Side-chain replacements in a minibinder against a PilZ domain-containing protein

The starting design was an 81-residue minibinder that laid two helices across the strands of its target, a PilZ domain-containing protein from Bradyrhizobium. All structures and outcomes described here were computed, so they are plausible predictions that no measurement has verified.

Target sequence: MEQKGSHSTRIPKSGSISFGHSKADCLIRSISAYGAALDIVGDGKIPDDFALTVIPDGDLRRCAVVWRKDKRIAVAFY

Starting design: SSAIEEIIEKFVQIAKMIIKDMDPEEIEELAKRFAKVFFKIVAKHSGGKHTGPDDEEEIKKRAKRLYQKIIELAAKLKKKQ

Predicted starting complex, target first:
Amino acid sequence: MEQKGSHSTRIPKSGSISFGHSKADCLIRSISAYGAALDIVGDGKIPDDFALTVIPDGDLRRCAVVWRKDKRIAVAFY
Amino acid sequence: SSAIEEIIEKFVQIAKMIIKDMDPEEIEELAKRFAKVFFKIVAKHSGGKHTGPDDEEEIKKRAKRLYQKIIELAAKLKKKQ
């Protein structure tokens, strides 16, 4: 029987961040109906508004950055 | 309004997801940032025409309430360790 938790902490899922014509990769440390905690891969700057896709099968979600430090960001879905 | 309270609750739920991994300085930054983002979002979703001084003051009051809720939440979560 699988665990009930909505947090996929065993193996972080990958995400794709889209803004304008740019993309950035991230790891999704946690995700819920309300938002996500992301680790940014690479050195790109991430704007305060972007779209997130959970790889491979996730829908596009509109994100507002609510907190960031170094490569860690948290977003609200709206 | 009830729509504003629903937005506040969503921000509180997001905070619950991430506060456990934060130190006190990060929690203070989170609370300030949440209040700022909340203000921006609510001002846009209110249609713009109602963003006069009185409407802005009410939104600021709700943003301060959100800030306080985040600080209180952090205190509760850190005590459960």

On the binder's first helix, K10, Q13, I14 and M17 gathered around target Y34 and G35. Binder M22, in the connecting loop, joined E26 and L30 of the second helix against target W67, while binder F11, R33, F34 and V37 surrounded target V66. Each trial modified the current lead, the best design up to that point.

In trial 1, the M17F/R33Y variant was predicted to be a worse binder than the starting design. M17 had rested on target I31, G35 and A36, and R33 had formed a salt bridge with target D48. The variant could not be placed reliably, leaving the role of each new ring unclear.

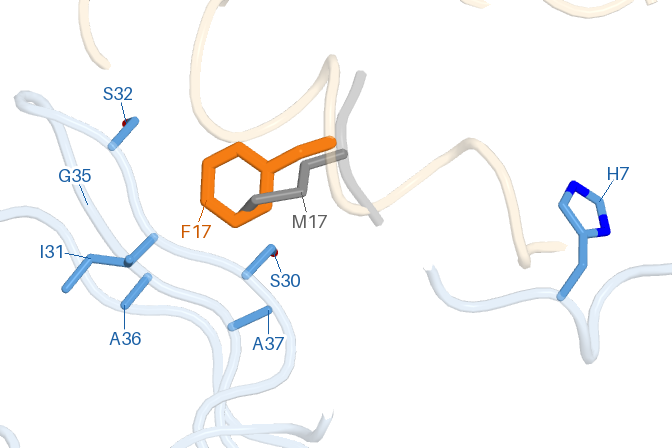
M17F is shown near target I31, G35 and A36, with the old side chain gray, the new one orange and target residues blue. Throughout, dashed lines are the polar contacts of just the one model drawn; the description keeps to bonds found in a majority of the models.

Trial 2 suggested that E26R/K40R may make the binder less potent, in the model, than the current lead. E26 had formed salt bridges with target K69 and R72, whereas R26 stayed against target W67 but put a positive charge beside K69. Farther along the second helix, R40 only grazed target D48.

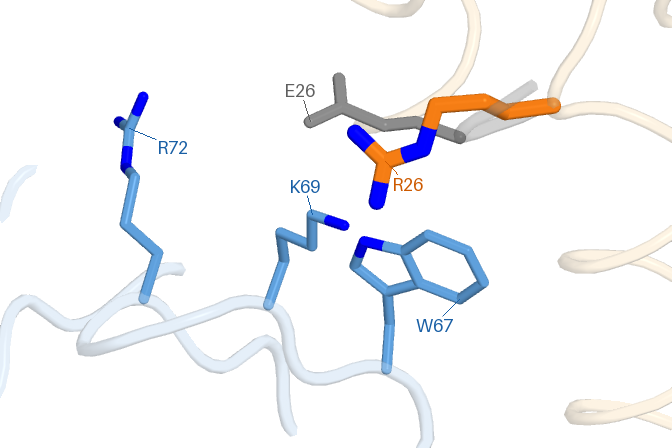
E26R is shown with target W67, K69 and R72.

With K40R alone, in trial 3, predicted recognition of the target was intact. Neither side chain held a steady target contact. This pointed to E26R as the cause of the preceding loss, probably through exchanging attraction for repulsion. Ties, like losses, were not carried forward.

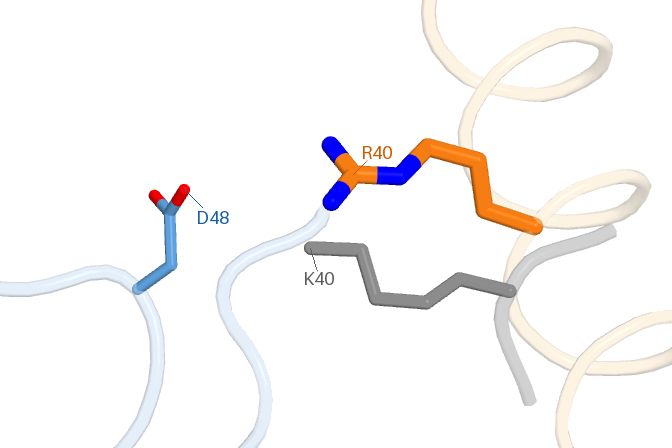
K40R is shown with target D48.

In trial 4, the M22P variant showed reduced binding in the prediction. The loop methionine had leaned on target W67. Proline is shorter and restricts the backbone, but no reliable pose emerged to show whether either mattered.

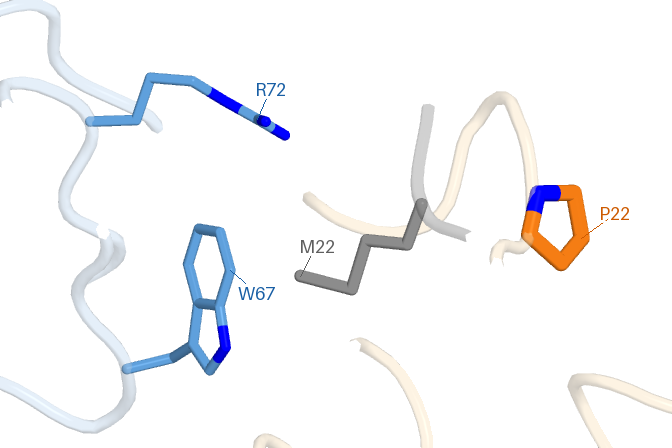
M22P is shown near target W67 and R72, with the variant laid onto the earlier pose.

The H45K variant of trial 5 was computed to be as good a binder as the current lead. Neither residue at this second-helix position engaged the target steadily, which probably explained the tolerance.

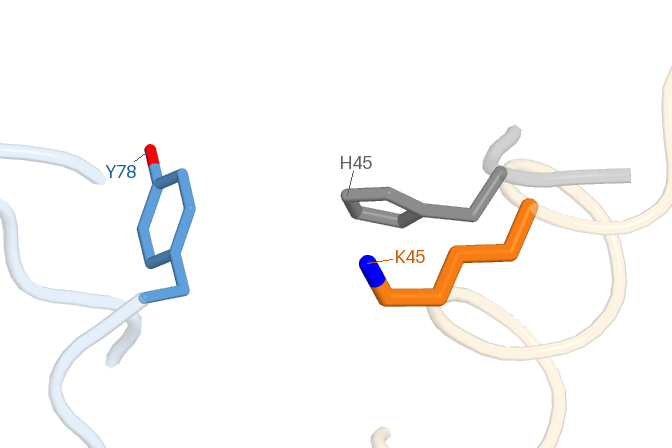
H45K is shown with target Y78.

In trial 6, F11Y/M22L/R33Y was expected to leave the binder about equally potent. Y11 and L22 still met target V66 and W67, respectively. Y33 gave up the salt bridge to target D48 and only brushed V66, which binder V37 also left, while binder D21 gained a bridge to target R29. Gains and losses may have cancelled.

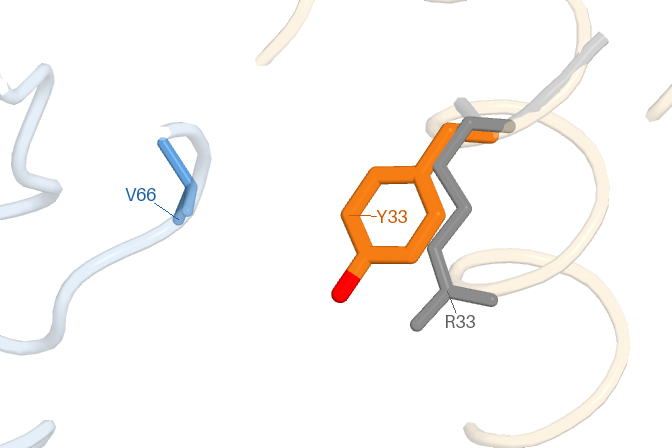
R33Y is shown beside target V66, with the old binder laid onto the new pose.

In the F34L variant of trial 7, modelled recognition was preserved. Leucine sat against target V66 as phenylalanine had, suggesting that this nonpolar contact did not require a ring.

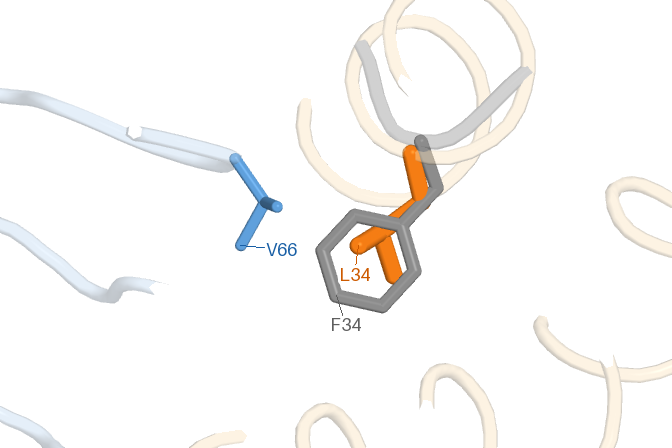
F34L is shown with target V66.

The I14V/L30M/I41M variant of trial 8 showed improved predicted binding and became the current lead. The smaller V14 kept target Y34 and A76 but lost G35, and M30 stayed on target W67. M41 reached target Y78, where I41 had lacked a steady partner. Binder K10 and E29 also picked up target F77 and W67, respectively. Broader packing may have helped, though no replacement could be credited alone.

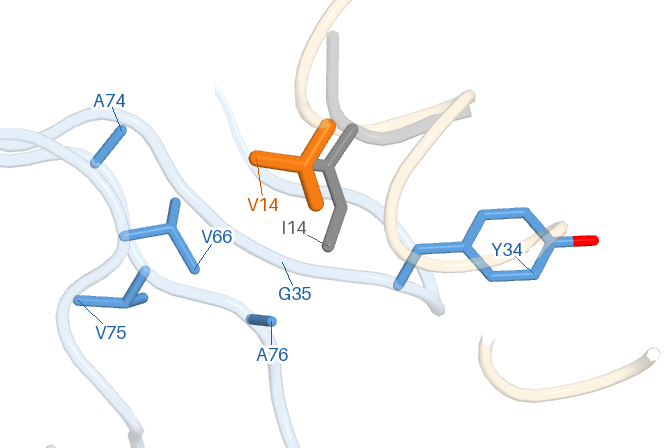
I14V is shown with target Y34, G35 and A76.

In trial 9, the D21E variant was predicted to bind better than the current lead and took its place. Near the end of the first helix, D21 had scarcely reached target R72. Glutamate, one methylene longer, formed a salt bridge with target R29, so the extra reach probably put its charge to better use.

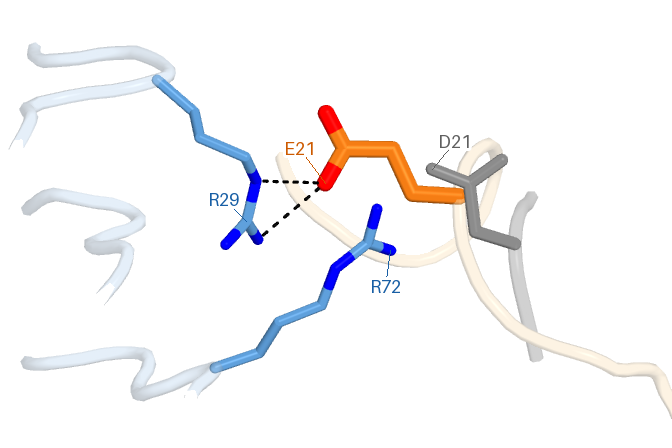
D21E is shown with target R29 and R72.

Trial 10 indicated that E9R may leave the binder's computed potency unchanged. Neither residue at this first-helix position had a steady target partner, consistent with the charge reversal mattering little.

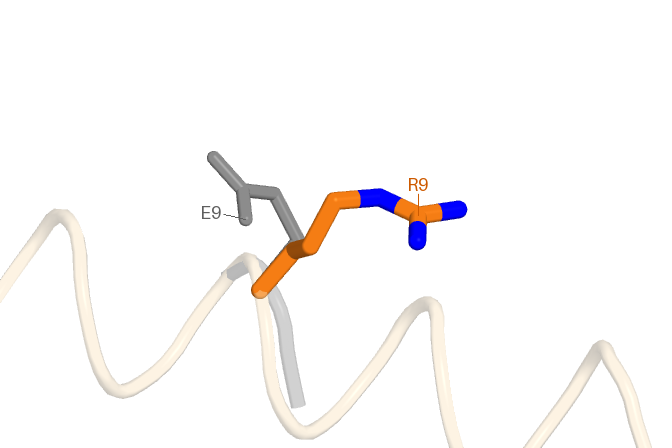
E9R is shown with no target residue close enough to draw.

With M22L, in trial 11, predicted recognition was poorer. Leucine still lay against target W67, and binder K40 even gained a salt bridge with target D49. The contacts did not explain the loss.

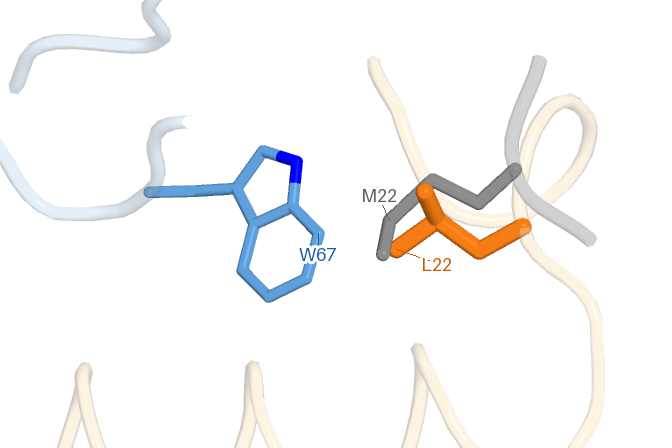
M22L is shown with target W67.

In trial 12, the F11Q/M22Q/M41I variant showed reduced modelled binding. Q11 kept target V66 but lost A76, and I41 met target A64 instead of Y78. Q22 stayed on target W67 and added a hydrogen bond to it. Polar amides may have suited these largely nonpolar surfaces poorly, or the lost tyrosine contact may have mattered, but the effects were not separated.

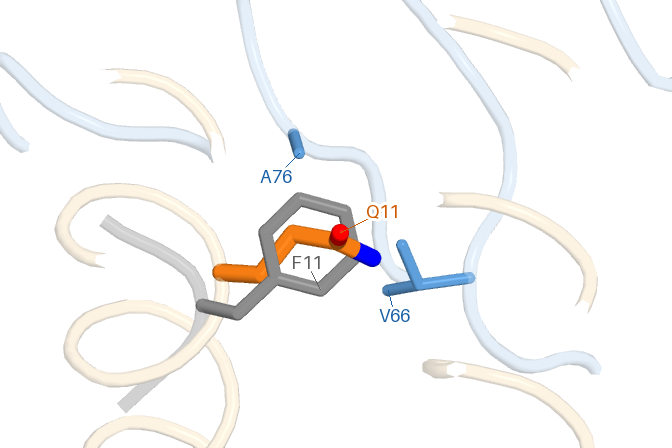
F11Q is shown with target V66 and A76.

The F34L/M41F variant of trial 13 was predicted to be a better binder and became the current lead. L34 remained on target V66, while F41 touched both target Y34 and Y78, where methionine had met only Y78. Binder F11 also shifted from target V66 to Y34. Because F34L had been neutral alone, albeit in the starting design, a ring spanning the two tyrosines was the likelier source of the gain.

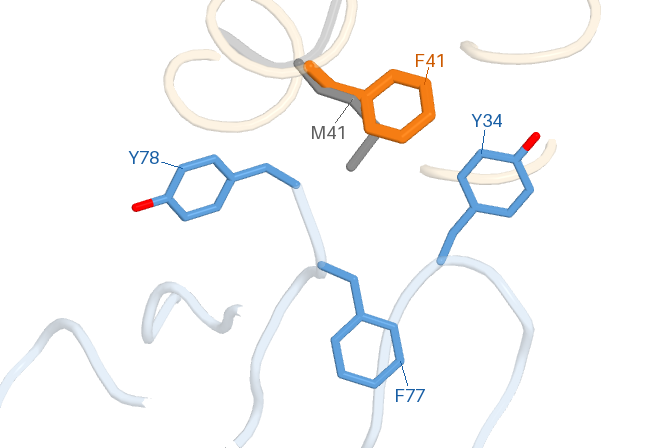
M41F is shown near target Y34, F77 and Y78, with the old binder laid onto the new pose.

In trial 14, I18V/M22L/F41M was expected to render the binder far less potent than the current lead. I18 had pressed on target W67 and A74, whereas V18 merely skimmed target A37 and A74. L22 kept target W67, but M41 lost target Y34, and binder E21 came away from W67. Packing that loosened in several places at once may have accounted for the large drop.

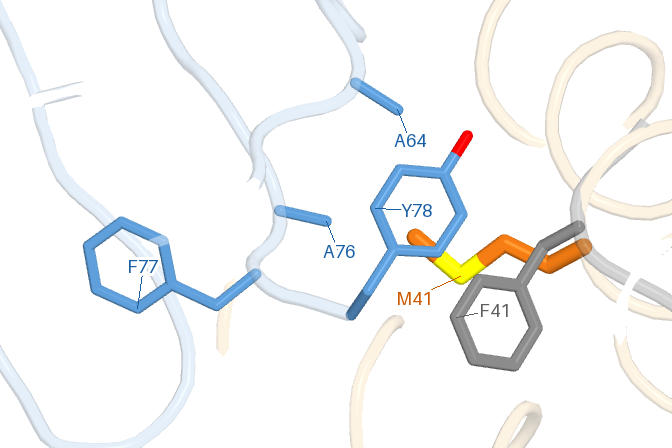
F41M is shown near target A64, A76 and Y78, with the old binder laid onto the new pose.

In the V37I variant of trial 15, computed recognition was poorer. Valine had fitted among target A64, A76 and Y78, and isoleucine kept only the alanines. Its extra carbon may have disturbed a snug fit beside the tyrosine.

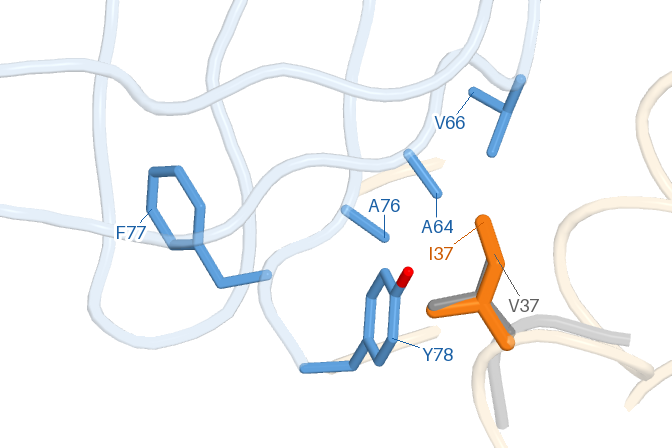
V37I is shown with target A64, A76 and Y78.

In trial 16, the V14L/K44I variant showed reduced predicted binding. L14 kept target G35 but traded Y34 for V66 and A76, and binder M17 lost target S32 and G35. On the second helix, I44 still touched target Y78 but could not make lysine's hydrogen bond to its backbone. Either the added bulk or the missing bond could have been responsible.

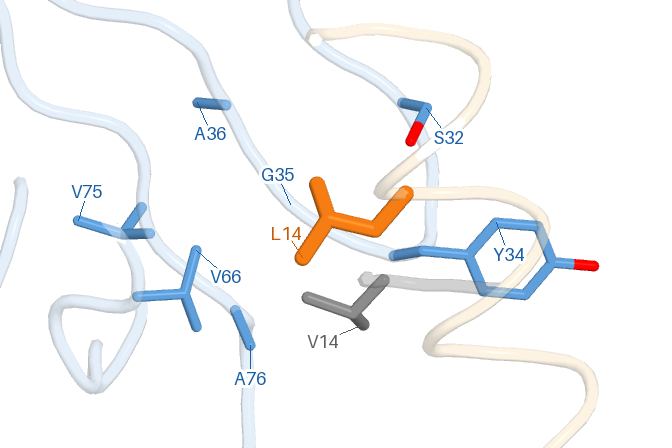
V14L is shown with target Y34, G35, V66 and A76.

In trial 17, the K10Q/I18V variant was modelled to bind about as well as the current lead. Q10 retained target Y34, and V18 this time kept target W67 and A74. Valine was thus tolerable here, suggesting that the drop in trial 14 depended on its companion replacements.

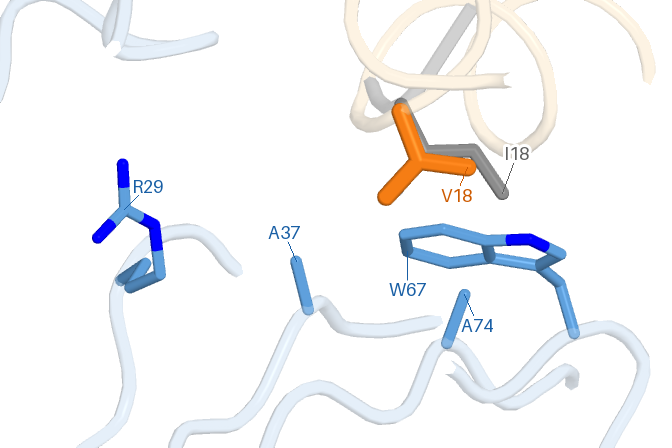
I18V is shown with target A37, W67 and A74.

The best design overall came from trial 13. It carried I14V/D21E/L30M/F34L/I41F relative to the start and was predicted to bind far better, with a confidently modelled interface.

Final design: SSAIEEIIEKFVQVAKMIIKEMDPEEIEEMAKRLAKVFFKFVAKHSGGKHTGPDDEEEIKKRAKRLYQKIIELAAKLKKKQ

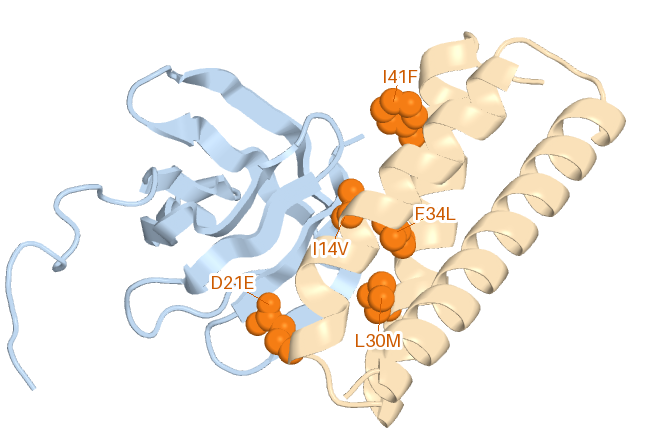
The whole final complex is shown with the target pale blue, the binder pale orange and side chains that differ from the start as orange spheres.

For this target, the predictions favored closely fitted nonpolar side chains on the strands and neighboring tyrosines. Phenylalanine at binder position 41 spanned target Y34 and Y78, with small valines at 14 and 37 and methionine at 17 covering the adjoining surface. Target W67 was best served by methionine at binder position 22, accompanied by nonpolar residues at 18 and 30. Either leucine or phenylalanine at binder position 34 covered target V66.

Around that core, the favored design set binder E21 and E26 toward the target's basic residues, R33 toward target D48, and K44 toward the backbone of target Y78. The predictions argued against a positive charge at binder position 26, proline or leucine at 22, and isoleucine at 37. Less certainly, because the replacements came in groups, they discouraged enlarging position 14, putting glutamine at 11 or 22, and giving up the ring at 41 or the hydrogen bond at 44.